Designing an antibody Fv against a tail assembly chaperone

The starting design is an antibody Fv whose heavy chain (HC) and light chain (LC) both rest on a mostly helical patch of the target, a tail assembly chaperone. All structures and binding effects here are computed, and none was measured by experiment.

Target sequence: MTARAHNPRPGVVLEIIRERETQHAVWGEQNHPAGTGPDVMLLGTLSRFSNLRDVAKVHTDIKAHAGKVTFADILVEEVFEALAEEDPAKLRAELIQVAAVAAQWAEAIDRAEAAR

Starting design: VH: EVQLLESGGGLVQPGGSLRLSCAASGFISDLDFLSWVRQAPGKGLEWVSSIIDVLRSTYYADSVKGRFTISRDNSKNTLYLQMNSLRAEDTAVYYCARFKLSRKNPEKGSVVWGQGTTVTVSS VL: QAVLTQPASLSASPGASASLTCTLRSGDSVEGLHIYWYQQKPGSPPQYLLRYISDSDKQQGSGVPSRFSGSKDASANAGILLISGLQSEDEADYYCMIWEDYDQVFGGGTKLTVL

In silico complex, binder last:
């Protein structure tokens, strides 16, 4: 017996689309520098995005093995993977993964609310 | 592909000190979970200590806290266990082990054990 | 109360199957935990056999025969190492392990005898 593939429900994805429409209506097309890269410093701290990525990765991996990983842990890891990336094509892929984790978490909140 | 070789075991009197080494052949990432695990004669496996360099964090079993110190020299690709205030119950074979915990790339041998080095604490 | 409990010994016939259990203490759940399994023969270091959390997230150790497999029994709150087609060389001590936060915890081990 094979596990069924997960297909995200369109509801959360549609809400994201609507939010993008709202943002565009307010601010139009926005073009800012990425501000990402392995040597970029978080908020002027001594810690580079590459170090924060690696810390978040190990922290999340250990918590997963202990059965204690949280959506917050996963999101933090994905965000720093994106922030540490300077290649535009790879950055784009990481940002899609960030959005996917956020959507997955919103779907989990919806499932928890429905089960009350 | 990674091989681990422990050394530094021997006979030592109670209250004495000993430093164990675990030399690695092959690449060990600062993301890897490195451990010492011991086995007393006729007994099971007991976790002793671990280090994760990227977290700058060390962890110890209660039975060895304050007496043992784990450290790593990345330039020598070597893990150490400094054992002080040794007791008879510290007599064991000491193994080092390397764990890869990446949940995104779990595809190859995630655990490698060394061959062990024997520590005997006896008067 | 020990975090992980394994029976001290188990016997089975060649060609049969052995089911080795690793039971978590009450208050902890086996669900969501990665269960690691090791084989140790006399005079040798432990060997990594496999890791199991679910059928979709598991790993066989390098060179470990497919007759070694992992599973869980949720009603017993236990990890399971299944060894099918038992061979005389499977006679060994078997340990389970989990992470408890950043600490590693081993079960007491099961001596498997193949008669």
């Amino acid at each position: 017996m094979t596990a069924r593939a997960h297909n995200p429900r369109p509801g959360v994805v549609l809400e994201i689309i609507r939010e993008r429409e709202t943002q565009h209506a307010v601010w139009g097309e926005q073009n800012h520098p990425a501000g990402t890269g392995p040597d970029v410093m978080l908020l002027g701290t001594l810690s580079r995005f590459s170090n924060l990525r690696d810390v978040a990765k190990v922290h999340t991996d250990i918590k997963a093995h202990a059965g204690k990983v949280t959506f917050a842990d996963i999101l933090v890891e994905e965000v720093f993977e994106a922030l540490a990336e300077e290649d535009p094509a790879k950055l784009r892929a990481e940002l899609i993964q960030v959005a996917a984790v956020a959507a997955q978490w919103a779907e989990a909140i919806d499932r928890a609310e429905a089960a009350r | 592909e990674v091989q681990l070789l422990e050394s530094g075991g021997g006979l030592v009197q109670p209250g004495g000190s000993l430093r164990l080494s675990c030399a690695a052949s092959g690449f060990i990432s600062d993301l890897d979970f490195l451990s010492w695990v011991r086995q007393a004669p006729g007994k099971g496996l007991e976790w002793v200590s671990s280090i994760i360099d990227v977290l700058r964090s060390t962890y110890y079993a209660d039975s060895v806290k304050g007496r043992f110190t784990i450290s790593r020299d990345n330039s020598k690709n070597t893990l150490y266990l400094q054992m002080n205030s040794l007791r008879a119950e510290d007599t064991a074979v000491y193994y080092c082990a390397r764990f890869k915990l990446s949940r995104k790339n779990p595809e190859k041998g995630s655990v490698v054990w060394g061959q062990g080095t024997t520590v005997t604490v006896s008067s | 109360q020990a975090v992980l409990t394994q029976p001290a010994s188990l016997s089975a016939s060649p060609g049969a199957s052995a089911s080795l259990t690793c039971t978590l203490r009450s208050g902890d759940s086996v669900e969501g935990l990665h269960i690691y399994w090791y084989q140790q023969k006399p005079g040798s270091p432990p060997q990594y056999l496999l890791r199991y959390i679910s059928d979709s997230d598991k790993q066989q150790g390098s060179g470990v025969p497919s007759r070694f497999s992992g599973s869980k029994d949720a009603s017993a709150n236990a990890g399971i190492l299944l060894i099918s087609g038992l061979q005389s060389e499977d006679e060994a001590d078997y340990y389970c392990m989990i992470w408890e936060d950043y600490d590693q915890v081993f079960g007491g081990g099961t001596k498997l005898t193949v008669l």

Residues are numbered sequentially along each chain, not by an antibody scheme. HC L31, F33, I52, V54 and L55 form a nonpolar surface over target D54, V55, V58 and I62. From the third HC loop, L101 lies against target I62 and H65, while R103 and K104 reach the target's acidic D61, E77, E78 and E81. LC L33, H34, Y36 and W99 gather around target H65 and A66. LC D101 pairs with target K68, and LC Y102 hydrogen bonds to target H59. Each candidate is made from the baseline, the best design so far, and compared with it.

What happens when the LC takes D to E at position 101? The mutation is predicted to be neutral, and the baseline stays. Aspartate in this third LC loop forms a salt bridge with target K68, whereas the longer glutamate only grazes target I62 and A66. The bridge between HC R103 and target D61 also disappears, which suggests that neither pairing is essential.

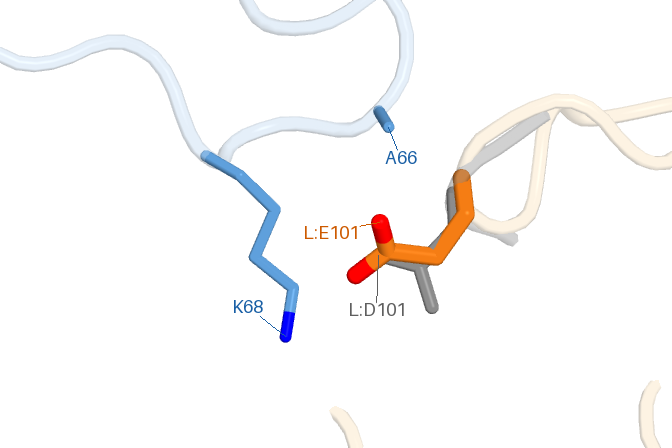
LC D to E at position 101 is shown with the old side chain in gray, the new one in orange, and target A66 and K68 in blue. Only one of the repeated predictions is pictured each time, with dashes for its possible hydrogen bonds; the discussion ignores those that don't recur across predictions.

How does V to L at position 54 of the HC fare? It comes out far behind in the prediction and is dropped. The valine, in the second HC loop, sits against target D54 and V58. With leucine, no reliable placement of the complex emerges, so there are no new contacts to read. The longer side chain may not fit so close to the helix.

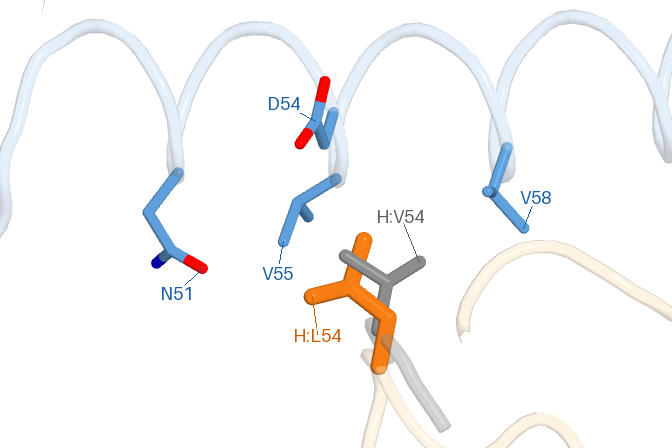
HC V to L at position 54 appears beside target N51, D54, V55 and V58.

What does R to K at position 103 of the HC do? This is predicted to be strongly deleterious, so arginine stays. It forms salt bridges with target D61 and E77, plus a backbone hydrogen bond to D61. The lysine candidate cannot be positioned on the target with confidence. Since both residues are positive, arginine's reach and broad guanidinium group probably matter beyond charge alone.

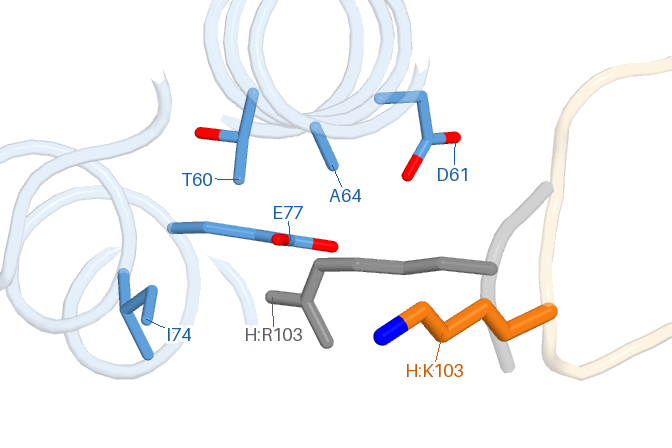
Target T60, D61, A64, I74 and E77 are drawn around HC R to K at position 103.

What about R to N at position 51, in the LC framework? The prediction is about level with the baseline, which is retained. Arginine only brushes target H65, and the shorter, uncharged asparagine makes no consistent contact. There seems to be little to lose here in this baseline.

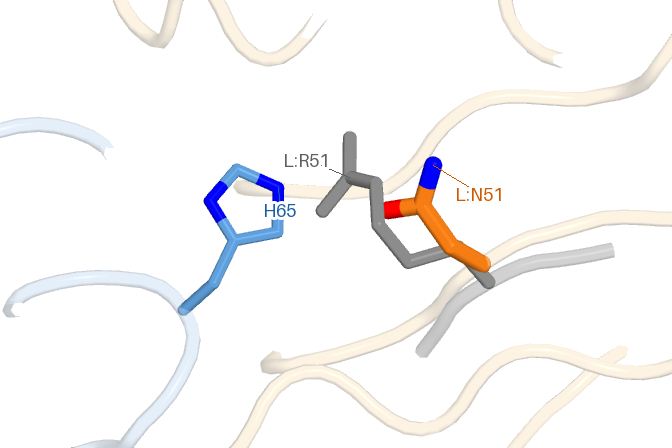
LC R to N at position 51 is shown with target H65.

What follows from S to D at position 102 of the HC? The candidate comes out far ahead in the prediction and becomes the baseline. Serine, in the third HC loop, hardly reaches target K57 and D61. Aspartate forms a salt bridge with K57, although it also sits near the like charge of D61. Next to it, HC L101 now rests on target D61, and HC R103 gives up its bridge to D61 while settling against target T60 and I74. The gain may reflect both the new charge pair and a better seated loop.

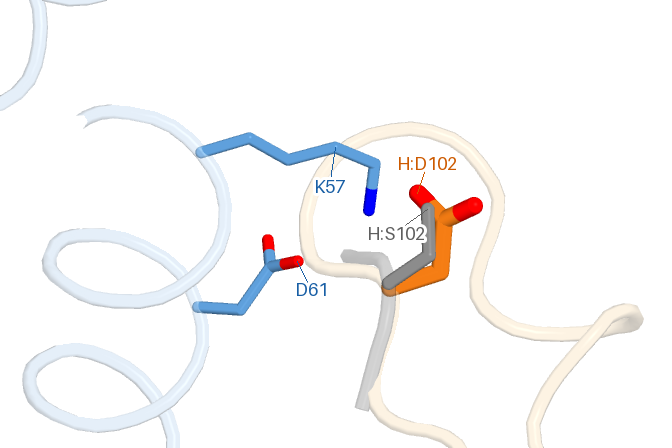
HC S to D at position 102 appears with target K57 and D61.

How does the design respond to R to Y at position 103 of the HC? The mutation is predicted to be deleterious and is not kept. Tyrosine preserves the backbone hydrogen bond to target D61 and the packing against D61, A64 and I74. It lacks arginine's contact with target T60 and its salt bridge to E77. An aromatic ring apparently replaces much of the packing but cannot answer the nearby negative charge.

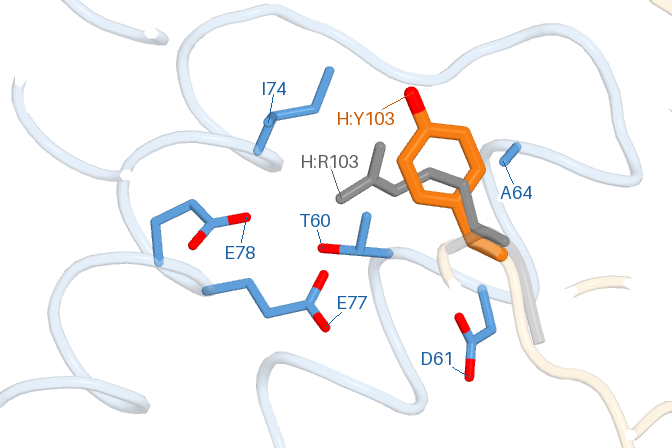
HC R to Y at position 103 is drawn among target T60, D61, A64, I74, E77 and E78.

Where does D to H at position 102 of the HC leave the design? It falls far behind in the prediction, and aspartate remains. The baseline pairs this position with target K57, but histidine yields no trustworthy model of the complex. A bulkier, mostly uncharged ring plausibly suits this spot less well than a small acid.

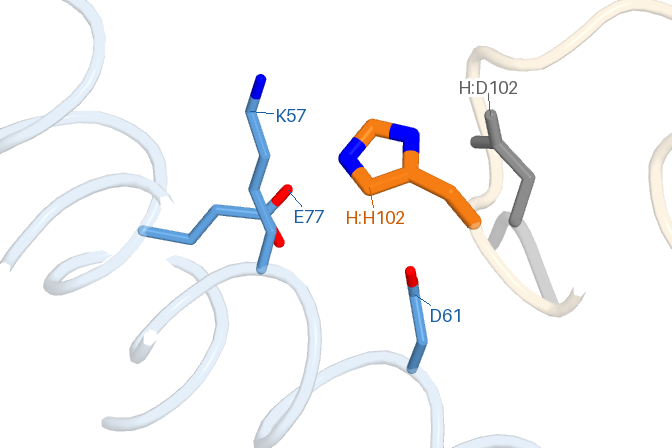
Target K57, D61 and E77 accompany HC D to H at position 102.

What is the effect of H to A at position 34 of the LC? It is predicted to be beneficial and is carried forward. In this first LC loop, both residues touch target H65 and share a backbone-to-backbone hydrogen bond with it, a bond that needs no particular side chain. LC W99 also gains contact with target I62. Removing the ring may give neighboring residues room to settle.

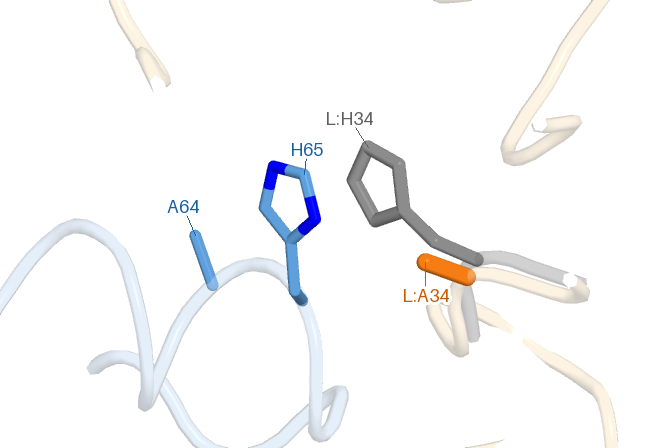
LC H to A at position 34 is shown next to target A64 and H65.

How does L to Y at position 101 of the HC compare? The prediction puts it far behind, so leucine is retained. Leucine fits against target D61, I62 and H65, while tyrosine loses I62. LC W99 gains a hydrogen bond to target H65 but leaves A66, and HC R103 no longer packs against target D61. The larger, more polar ring appears to disturb the center of the interface.

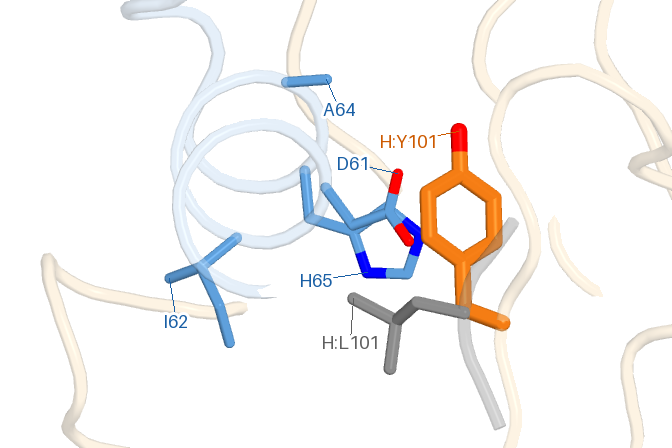
HC L to Y at position 101 appears with target D61, I62, A64 and H65.

What comes of F to Y at position 33 of the HC? This mutation is predicted to be neutral, leaving the baseline unchanged. Phenylalanine, in the first HC loop, lies against target I62. Tyrosine, with its added hydroxyl, only skims that residue, and LC W99 loses its own contact there. This much loosening seems to be tolerated.

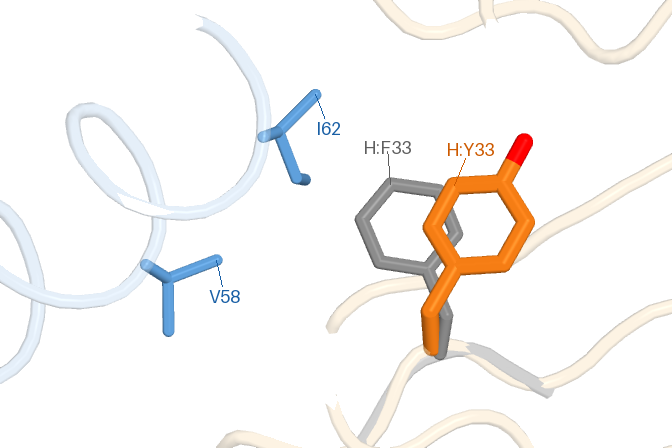
HC F to Y at position 33 is drawn beside target V58 and I62.

What if the HC carries L to K at position 31? The candidate comes out behind in the prediction and is set aside. Leucine, also in the first HC loop, covers target D54, K57 and V58. Lysine keeps D54 and V58 and adds a salt bridge to D54. The third HC loop gains packing with target K57 and H65, but HC L101 loses target D61, and HC R103 loses target T60 and I74. The new charge pair apparently does not repay the lost packing.

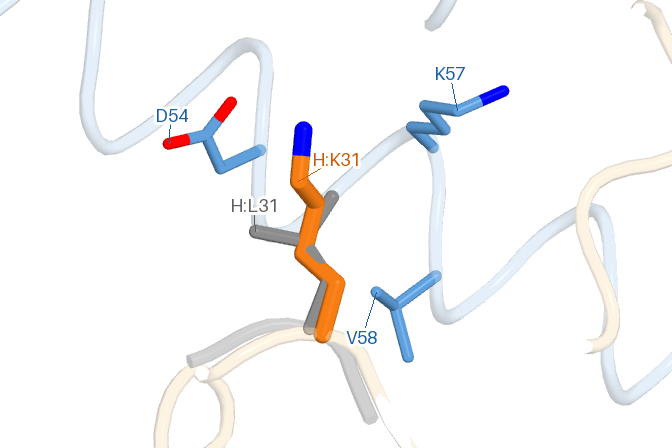
Target D54, K57 and V58 are shown with HC L to K at position 31.

How does D to E at position 101 of the LC behave in the present baseline? It is again predicted to be neutral and is not adopted. As before, the salt bridge to target K68 gives way to glancing contact with target I62 and A66, supporting the idea that this bridge contributes little.

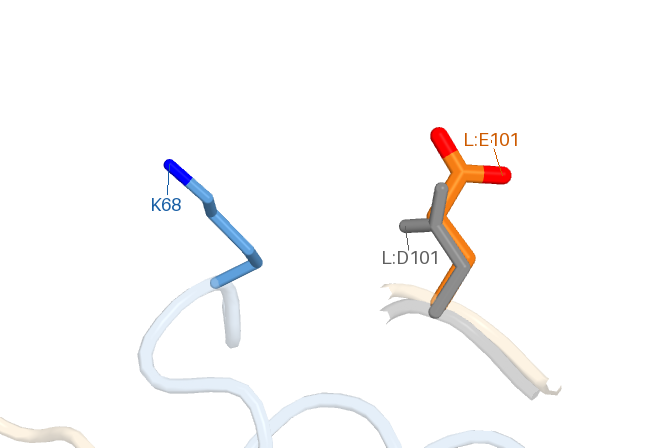
LC D to E at position 101 appears with target K68.

What does W to F at position 99 of the LC bring? The prediction shows no clear change, and tryptophan stays. From the third LC loop, it contacts target I62 and A66, while the smaller phenylalanine reaches only A66. A smaller aromatic side chain seems sufficient here.

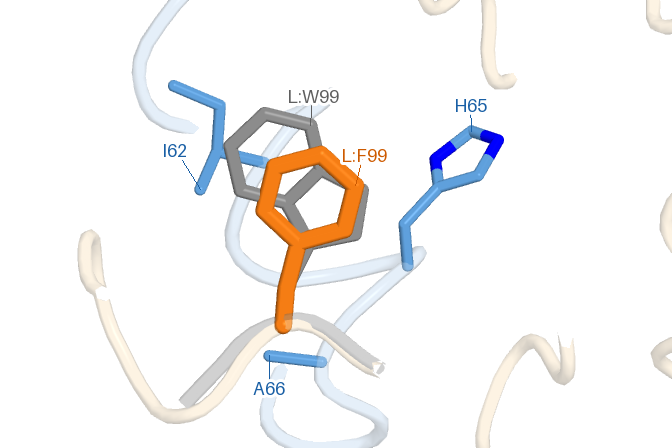
LC W to F at position 99 is drawn near target I62, H65 and A66.

How does G to E at position 109 of the HC turn out? It comes out ahead in the prediction and joins the baseline. Glycine, in the third HC loop, has no stable target contact, whereas glutamate reaches out to hydrogen bond with target H65. HC L101 also gains a backbone hydrogen bond to target K57. These bonds seem to outweigh the loss of the salt bridge from HC D102 to target K57 and of packing between HC R103 and target D61.

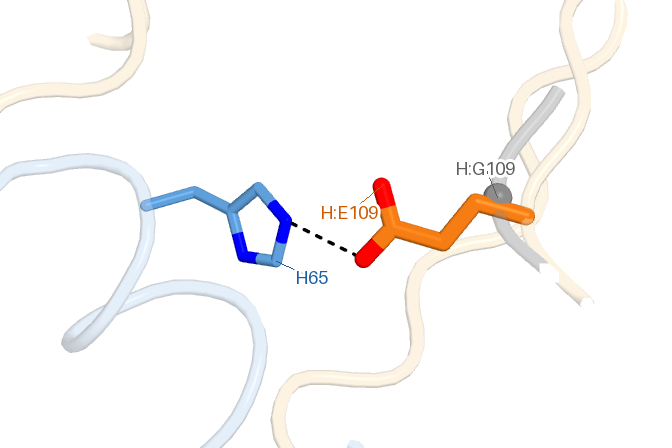
HC G to E at position 109 is shown with target H65.

What results from D to V at position 101 of the LC? The mutation is predicted to be neutral, so the baseline stands. Valine replaces the salt bridge to target K68 with packing against the same residue, and HC D102 regains its bridge to target K57. Together with the glutamate candidates, this suggests a permissive position that does not require charge.

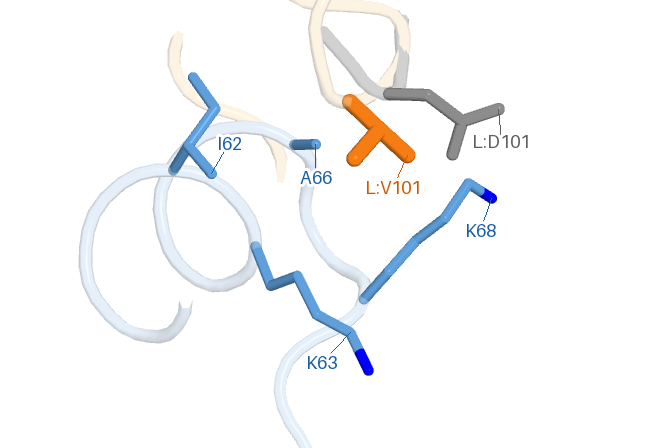
LC D to V at position 101 appears among target I62, K63, A66 and K68.

The best design overall combines S to D at position 102 and G to E at position 109 in the HC with H to A at position 34 in the LC. It comes out far ahead of the starting design in the prediction, and its interface is modelled with confidence.

Final design: VH: EVQLLESGGGLVQPGGSLRLSCAASGFISDLDFLSWVRQAPGKGLEWVSSIIDVLRSTYYADSVKGRFTISRDNSKNTLYLQMNSLRAEDTAVYYCARFKLDRKNPEKESVVWGQGTTVTVSS VL: QAVLTQPASLSASPGASASLTCTLRSGDSVEGLAIYWYQQKPGSPPQYLLRYISDSDKQQGSGVPSRFSGSKDASANAGILLISGLQSEDEADYYCMIWEDYDQVFGGGTKLTVL

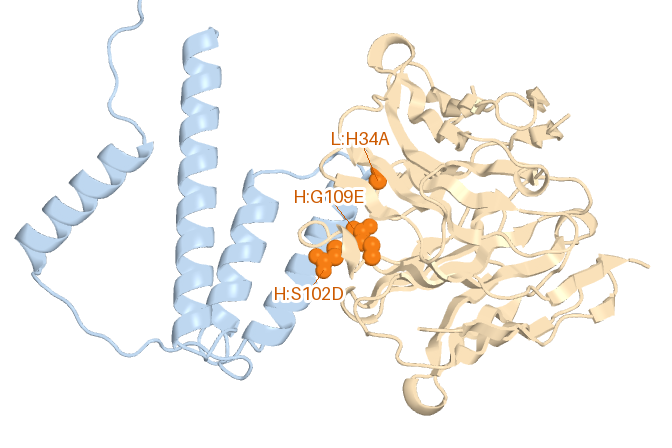
The whole final complex is shown with the target in pale blue, the binder in pale orange, and side chains that differ from the start as orange spheres.

Against this target, the predictions favor closely fitted nonpolar side chains over target V58 and I62, particularly HC L31, V54 and L101. They favor a small acid at HC 102 near target K57, followed by arginine at HC 103, which combines packing with a salt bridge to target E77. HC K104 pairs with target E78 and E81, though no candidate tests it. Around target H65, they prefer glutamate at HC 109 and a small residue at LC 34 that keeps the backbone hydrogen bond.

There is some freedom elsewhere: HC 33 accepts F or Y, LC 99 accepts W or F, and LC 101 accepts D, E or V. The predictions argue against extra bulk at HC 54 or 101, lysine at HC 31, histidine at HC 102, and replacing HC R103 with either tyrosine or lysine.